# Side-chain replacements in a minibinder against UPF0145 protein AN964_25015

The target is UPF0145 protein AN964_25015.

Target sequence: MIVVTTENISGYKIVEVKGPVFGLIVRSRGLGGDIAAGLKSLVGGEIKQYTAMLEDSRKEALDRMIINANQMGANAIIMMRFDSGEIGKNMSEIVAYGTAVVVEQLQ

Starting binder sequence: SERRYAVAEDLKNLVDGGFDLMQPEVYPGLSEAERKRRLAAIAKRLDEIIAEHRDVLSPKLIQYLEFQARMARKHEQ

Predicted starting complex, target first:
């Protein structure tokens, strides 16, 4: 699965568009609540551990999106982005999104 | 606000459960018929939550949940 943040993939042409694709993660207690607790435990030089926890959520969202794109019959994802939001004040969502496409290598 | 908490926990369970069930290798002892039945129930429950709570769910989250329901339904066949 080729994944890019651009509209095109160098050396490839888009031969079919499958549509929007997402990888969704929902976390309990909201981002604000979990962050506040995590920052308290990450006093001093432990901000890297907090950064790693956020990157794990983004990686899981990306992995879910790739699996969904495969099931849609795509071999690439273009215009990939991350997004996040809150469900009330105790839950948050992390999303990877993009356009699932079929590409062929240019000859 | 208590309703929002219950909705959020239900959504987490449905999203995680649906994603896992769409991957047959996650539950190798689960029959295909039971897997499809559970995926159909998840898709139905997601639609019910969207309809019941449209006023408190953001439009983007509704889009993501509708996508999840469509993916779950692809496995009903």
């Amino acid at each position: 699965m080729i994944v890019v943040t651009t509209e095109n993939i160098s050396g490839y042409k888009i031969v079919e568009v499958k549509g929007p694709v997402f990888g969704l993660i929902v976390r309990s207690r909201g981002l604000g609540g979990d962050i506040a607790a995590g920052l308290k435990s990450l006093v001093g030089g432990e901000i890297k551990q907090y950064t790693a926890m956020l990157e794990d959520s983004r990686k899981e969202a990306l992995d879910r999106m790739i699996i969904n794109a495969n099931q849609m019959g795509a071999n690439a994802i273009i215009m990939m982005r991350f997004d996040s939001g809150e469900i009330g004040k105790n839950m948050s969502e992390i999303v990877a999104y993009g356009t699932a496409v079929v590409v062929e290598q240019l000859q | 606000s208590e309703r929002r908490y219950a909705v959020a926990e239900d959504l987490k369970n449905l999203v995680d459960g649906g994603f896992d069930l769409m991957q047959p290798e996650v539950y190798p002892g689960l029959s295909e018929a039971e897997r499809k039945r559970r995926l159909a129930a998840i898709a139905k429950r997601l639609d019910e939550i969207i309809a019941e709570h449209r006023d408190v769910l953001s439009p983007k989250l509704i889009q993501y949940l509708e996508f999840q329901a469509r993916m779950a339904r692809k496995h009903e066949q």

All structures and changes in binding described here are computed predictions, not measurements.

Trial 1. E9M and F67D are made in the starting binder, the first baseline. Binder Glu9, in helix 1, grazes target Ser28 and Met91; binder Phe67, in helix 3, rests against target Val21, Phe22, Asn68 and Met72. The pair yields a much looser predicted binder. No reliable pose emerges. A carboxylate probably suits this largely nonpolar patch poorly, although the two effects are not separated.

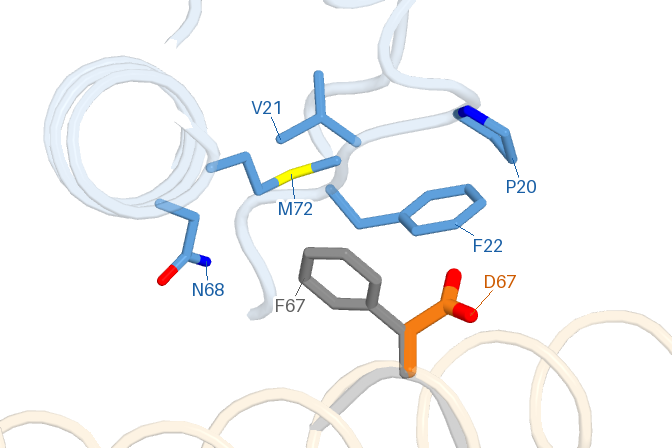
F67D overlaid on the baseline pose, with the old side chain gray, the new one orange, and target Val21, Phe22, Asn68 and Met72 blue. Each close-up shows one of several predicted models, with close polar atoms joined by dashes; the discussion ignores those that don't recur across predictions.

Trial 2. L65F enlarges a helix 3 residue that lightly touches target Leu24, and F67V removes the ring lying against target Val21 and Phe22. Following these replacements, the modelled complex is far less stable. Its geometry is uncertain. Valine retains nonpolar character but may be too short to cover the patch, and the added bulk at binder position 65 may also interfere.

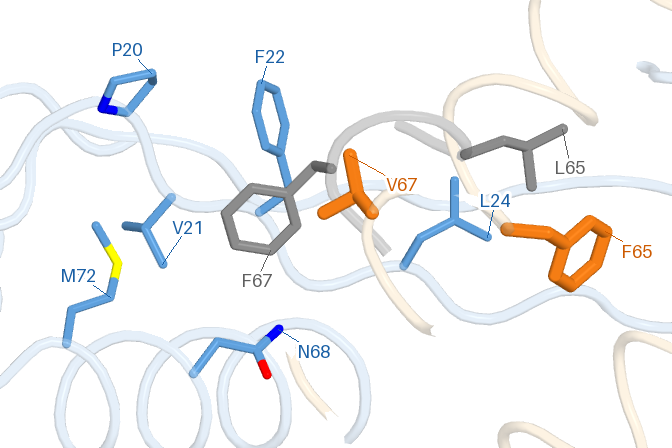
F67V and L65F with target Val21, Phe22, Leu24, Asn68 and Met72.

Trial 3. Y64R and F67I replace both binder rings that meet target Phe22. Binder Tyr64 also contacts target Leu24 and Val95 and hydrogen-bonds to target Asp83. Predicted affinity is severely compromised. The binder cannot be placed with confidence. Arginine could in principle pair with the aspartate, but neither new side chain offers an aromatic face, which these target strands may need.

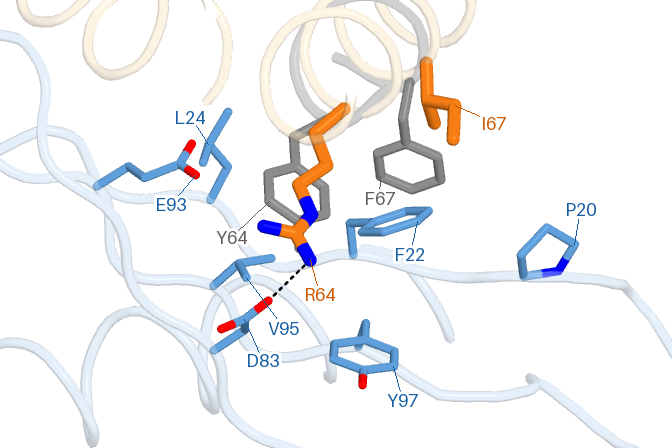
Y64R and F67I with target Phe22, Leu24, Asp83 and Val95.

Trial 4. F19Y adds a hydroxyl to the helix 1 ring that leans on target Arg64 and Ile67. L61I reshapes the helix 3 side chain next to target Ile87 and Glu93. Together they are predicted to yield a much looser binder. No dependable contacts are available to explain this. Isoleucine branches close to the backbone and favors helices less than leucine, but either replacement could be responsible.

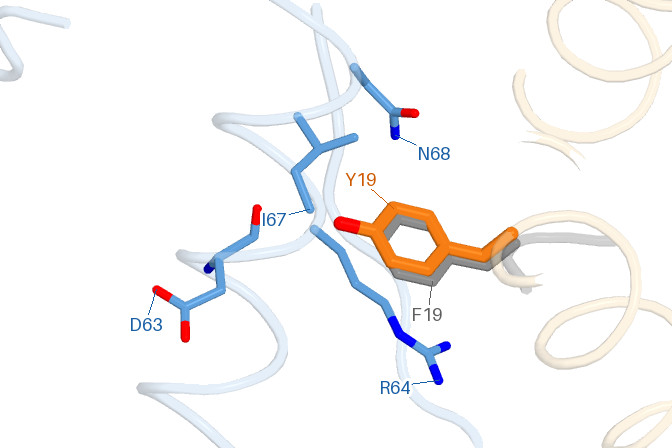
F19Y overlaid on the baseline pose, beside target Arg64, Ile67 and Asn68.

Trial 5. Y5L replaces a helix 1 ring touching target Asn90, and Y64F removes the hydroxyl bonded to target Asp83. With both in place, the computed complex is about equally stable, and the baseline is kept. Binder Leu5 meets target Met91, binder Gln23 reaches target Ile67, and binder Phe64 still covers target Phe22, Leu24 and Val95. The ring at position 64 therefore seems more important than its hydroxyl, although the new contacts could mask a loss.

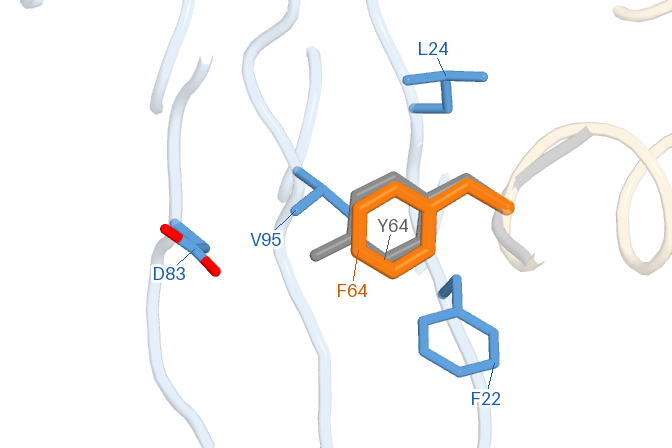
Y64F with target Phe22, Leu24, Asp83 and Val95.

Trial 6. Y5F takes a hydroxyl from the ring beside target Asn90, while F67Y adds one to the ring against target Val21, Phe22, Asn68 and Met72. Expected affinity falls sharply. The pose is unresolved. One possible cause is that the hydroxyl of binder Tyr67 would lose contact with water without finding a hydrogen-bond partner, though Y5F may share the cost.

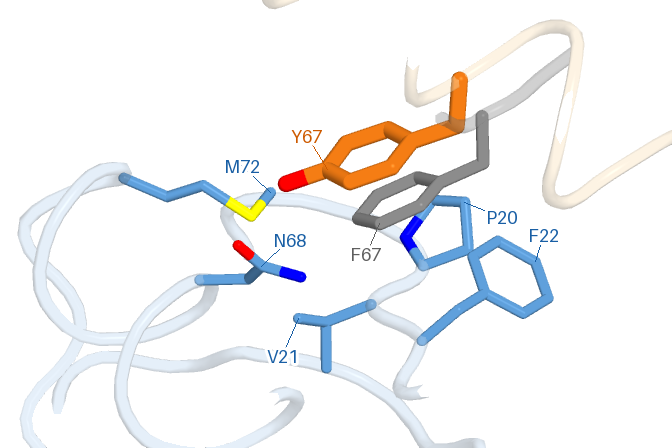
F67Y with target Pro20, Val21, Phe22, Asn68 and Met72.

Trial 7. A8W and D16E both alter helix 1, where binder Ala8 sits against target Ile87 and Met91 and binder Asp16 forms a salt bridge with target Arg64. Applied to the baseline, they yield a far looser binder in the prediction. No convincing arrangement is found. Tryptophan probably overfills a space suited to a methyl group; glutamate keeps the charge but may alter the bridge geometry.

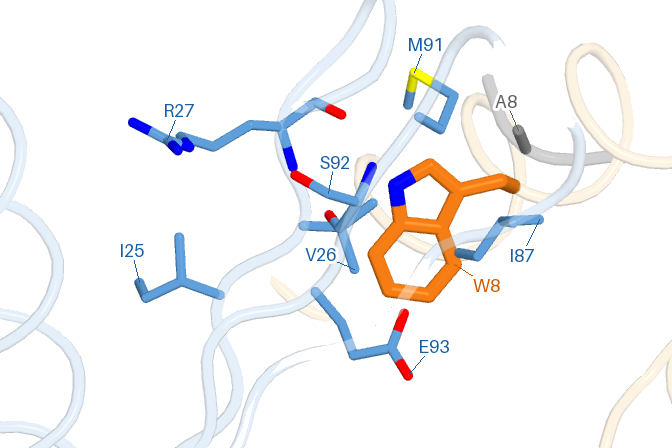
A8W overlaid on the baseline pose, among target Val26, Ile87, Met91 and Glu93.

Trial 8. R4Q changes a helix 1 residue in marginal contact with target Gly88. M71S shortens a helix 3 side chain lying along target Asn68, Gln71 and Met72. Following these replacements, the predicted complex is less stable. The new contacts cannot be assigned reliably, but serine is likely too small and polar to cover the target helix as methionine does.

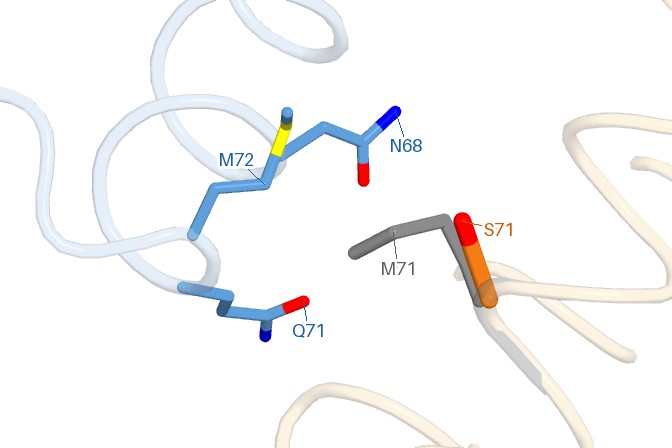
M71S with target Asn68, Gln71 and Met72.

Trial 9. L61Y and F67Y introduce tyrosines into helix 3, replacing the leucine against target Ile87 and Glu93 and the phenylalanine on the patch around target Phe22. Computed affinity is compromised. Placement of the binder is uncertain. Both variants carrying F67Y lose ground, which suggests an unwelcome hydroxyl, though the smaller loss here indicates that the accompanying replacement also matters.

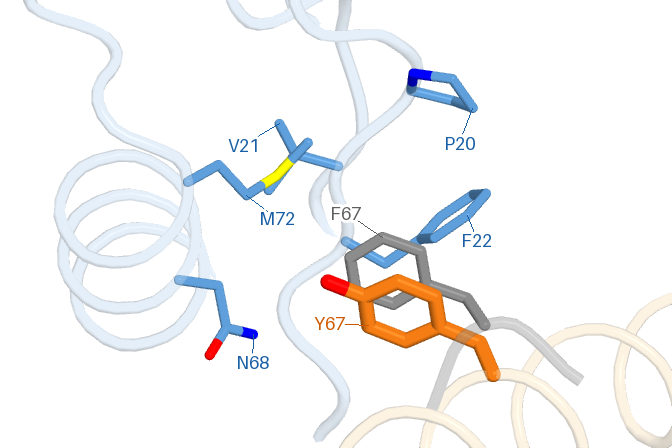
F67Y beside target Val21, Phe22, Asn68 and Met72.

Trial 10. V15A trims a helix 1 residue resting on target Leu24 and Val26, and Y64A removes the ring over target Phe22, Leu24 and Val95 along with its bond to target Asp83. The combination yields a much looser modelled binder. It has no well-defined pose. Shrinking both side chains probably leaves the nonpolar face of the target strands poorly covered.

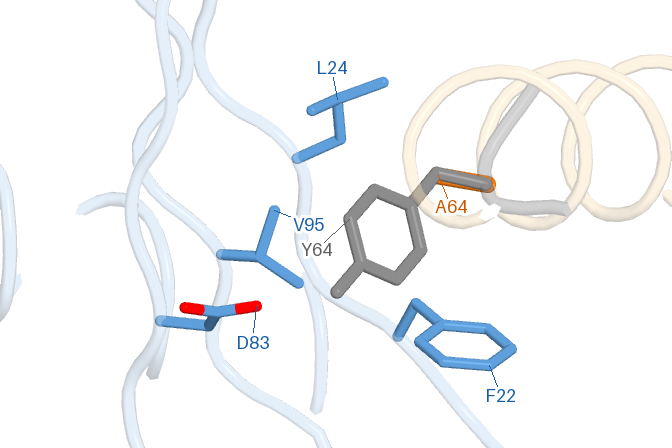
Y64A overlaid on the baseline pose, with target Phe22, Leu24, Asp83 and Val95.

Trial 11. Y64A, removing the same ring from the target strands, is paired with A69V at a helix 3 position that has no consistent target contact. After these replacements, the complex is predicted to be far less stable. The binding geometry is undetermined. Because binder Val15 is intact this time, loss of binder Tyr64 is the simplest explanation common to both trials.

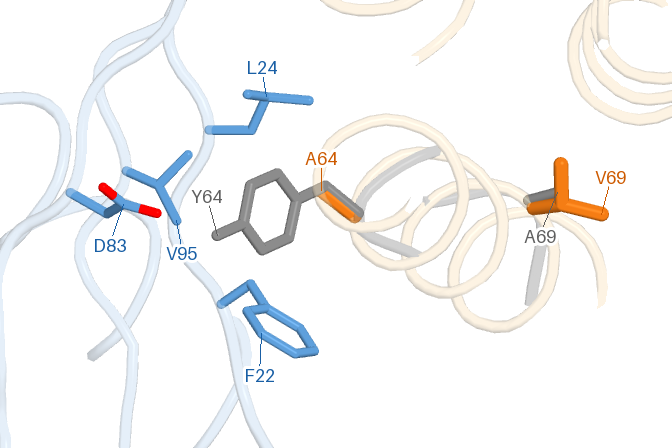
Y64A and A69V overlaid on the baseline pose, with target Phe22, Leu24, Asp83 and Val95.

Trial 12. Q68L and K74Y change peripheral residues of helix 3. Binder Gln68 brushes target Leu24 and Asn68, and binder Lys74 just reaches target Gln71 and Met72. Modelled affinity is strongly compromised. No trustworthy pose results, and the faint original contacts do not explain so large a loss.

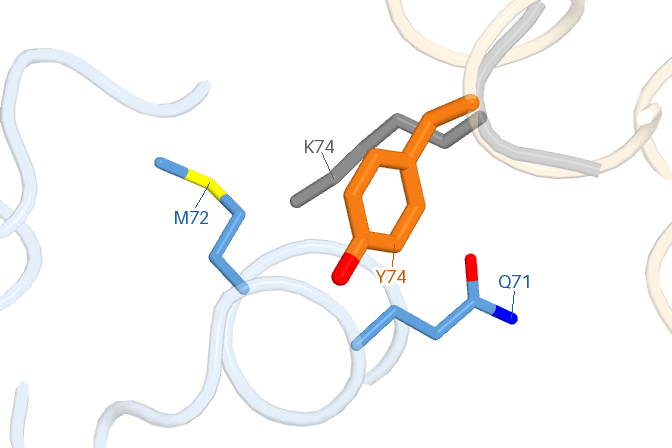
K74Y overlaid on the baseline pose, near target Gln71 and Met72.

Trial 13. F19Y modifies the ring against target Arg64 and Ile67, and K60R replaces the helix 3 lysine that forms a salt bridge with target Asp83. The pair yields a tighter predicted binder, which becomes the baseline. Binder Tyr19 stays against target Arg64 and hydrogen-bonds to target Asn68 and the backbone of target Leu24, while binder Arg60 keeps the bridge. Binder Met22 and Gln23 settle against target Ile67, and binder Tyr64 loses contact with target Leu24. A hydroxyl with polar partners plausibly helps, as may arginine's broader charged group. The result also points to L61I as the likelier liability in trial 4.

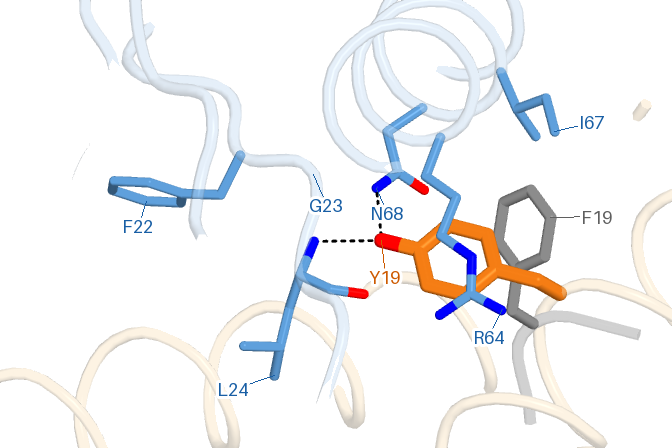
F19Y with target Leu24, Arg64, Ile67 and Asn68.

Trial 14. M71Y and K74I are made in the new baseline. Binder Met71 lies against target Asn68, Gln71 and Met72, and its backbone hydrogen-bonds to that glutamine; binder Lys74 skims the latter two residues. Following the replacements, the computed complex is much less stable. Its arrangement is unclear. A rigid ring may fit this target helix less well than flexible methionine, although K74I could also contribute.

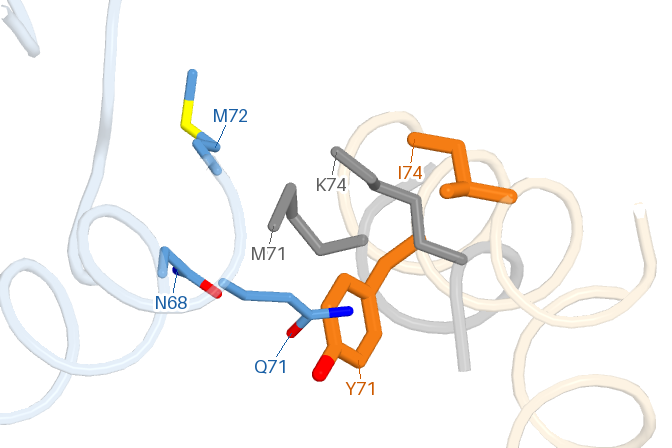
M71Y and K74I overlaid on the baseline pose, with target Asn68, Gln71 and Met72.

Trial 15. Y64A removes the side chain that now contacts target Phe22, Val95 and Asp83, and Q68E places a negative charge where the binder grazes target Asn68. Predicted affinity is greatly reduced. The pose shifts: binder Ala64 meets target Ile35, and binder Glu68 has no steady partner. Binder Tyr5 leaves target Asn90, and binder Met22 and Gln23 leave target Ile67. These distant losses suggest that the ring helps position the whole binder.

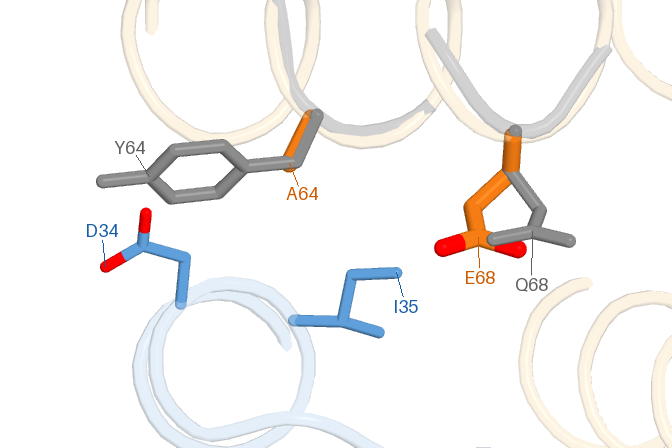
Y64A and Q68E, with the baseline binder overlaid on the variant's pose, near target Asp34 and Ile35.

Trial 16. L11W enlarges a helix 1 residue at the edge of target Ile87, and H75L replaces a loop residue in slight contact with target Gln71. The two are expected to yield a far looser binder. No pose can be assigned with confidence. The sparse original contacts offer little explanation, though tryptophan might crowd the interface or the binder's own core.

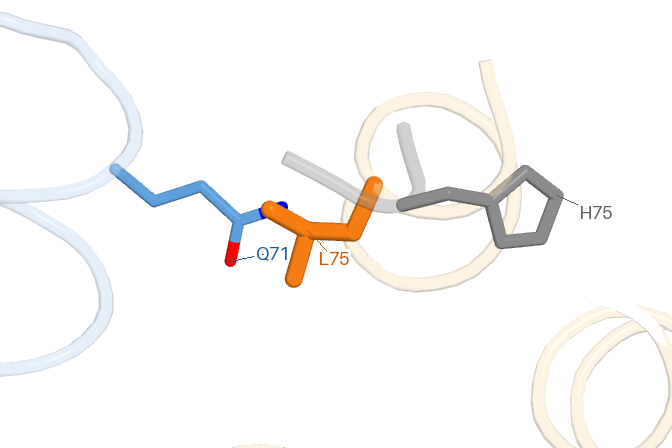
H75L overlaid on the baseline pose, beside target Gln71.

Trial 17. Y19G removes the side chain engaging target Leu24, Arg64 and Asn68, and F67N substitutes a small amide for the ring on target Val21, Phe22, Asn68 and Met72. With these replacements, the modelled complex is far less stable. The binder has no reliable placement. Losing both rings probably sacrifices much buried surface, and glycine may also weaken helix 1.

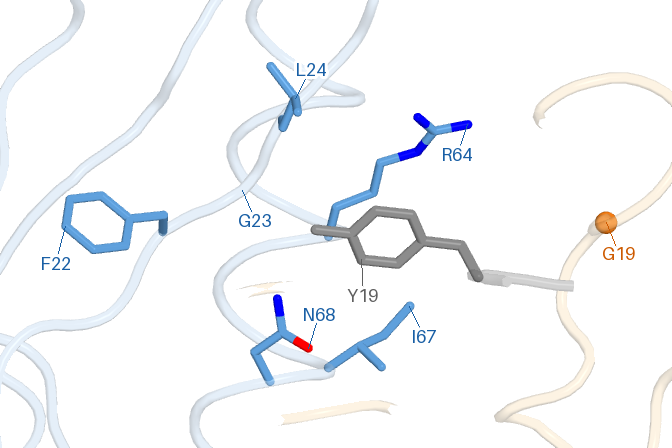
Y19G overlaid on the baseline pose, with target Leu24, Arg64, Ile67 and Asn68.

Trial 18. E9M replaces the glutamate that lightly touches target Ser28, and V56I alters a helix 2 residue with no persistent target contact. Predicted affinity is improved, and both replacements are kept. Binder Met9 lies against target Met91, while binder Ile56 still lacks a steady target partner. Binder Arg4 gains a hydrogen bond to the backbone of target Ile87, and binder Tyr5 loses contact with target Asn90. Nonpolar contact between the methionines may explain the gain, though V56I could act within the binder. F67D now appears the likelier cause of the loss in trial 1.

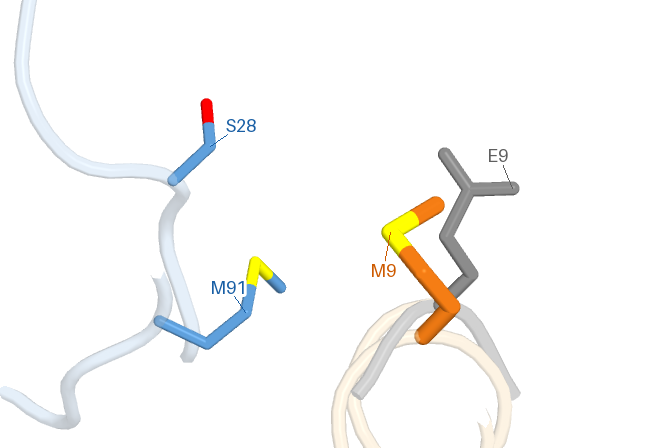
E9M with target Ser28 and Met91.

The best design is that of trial 18. It carries E9M, F19Y, V56I and K60R and is predicted to bind far better than the starting binder.

Final sequence: SERRYAVAMDLKNLVDGGYDLMQPEVYPGLSEAERKRRLAAIAKRLDEIIAEHRDILSPRLIQYLEFQARMARKHEQ

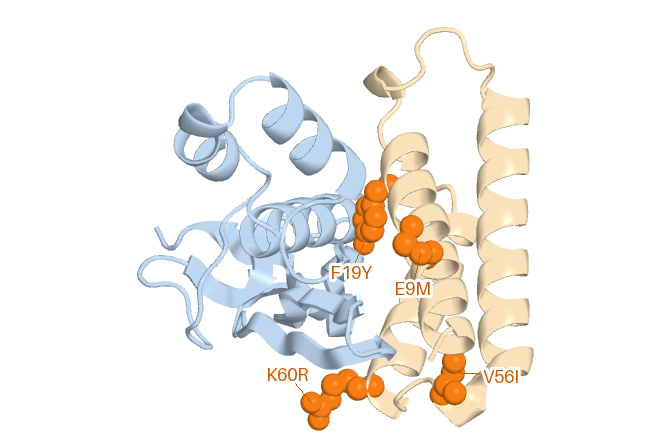
The final complex, with the target pale blue, the binder pale orange and the side chains that differ from the start as orange spheres.

Against this target, the predictions favor a binder whose helix 3 lays aromatic rings on the strands around target Phe22. Binder position 67 does best with phenylalanine: every variant with a charged, polar, aliphatic or tyrosine side chain there fares worse, although each carries a second replacement. Binder position 64 appears to need a ring over target Phe22 and Val95, with either tyrosine or phenylalanine acceptable. Nearby, flexible binder Met71 suits the target helix, binder Leu61 fits against target Ile87 and Glu93, and a positive charge at binder position 60, arginine in the best design, pairs with target Asp83.

On helix 1, the favored arrangement has binder Tyr19 against target Arg64 and Ile67, with a hydrogen bond to target Asn68, and binder Asp16 paired with that same arginine. Small binder Ala8 and nonpolar Met9 meet target Met91, while binder Val15 covers target Leu24.

The predictions argue against stripping the interface rings, placing tryptophan at binder positions 8 or 11, or making binder positions 68, 74 and 75 more hydrophobic. Added hydroxyls and nonpolar groups appear useful where the target offers a matching partner and the central aromatic contacts stay in place.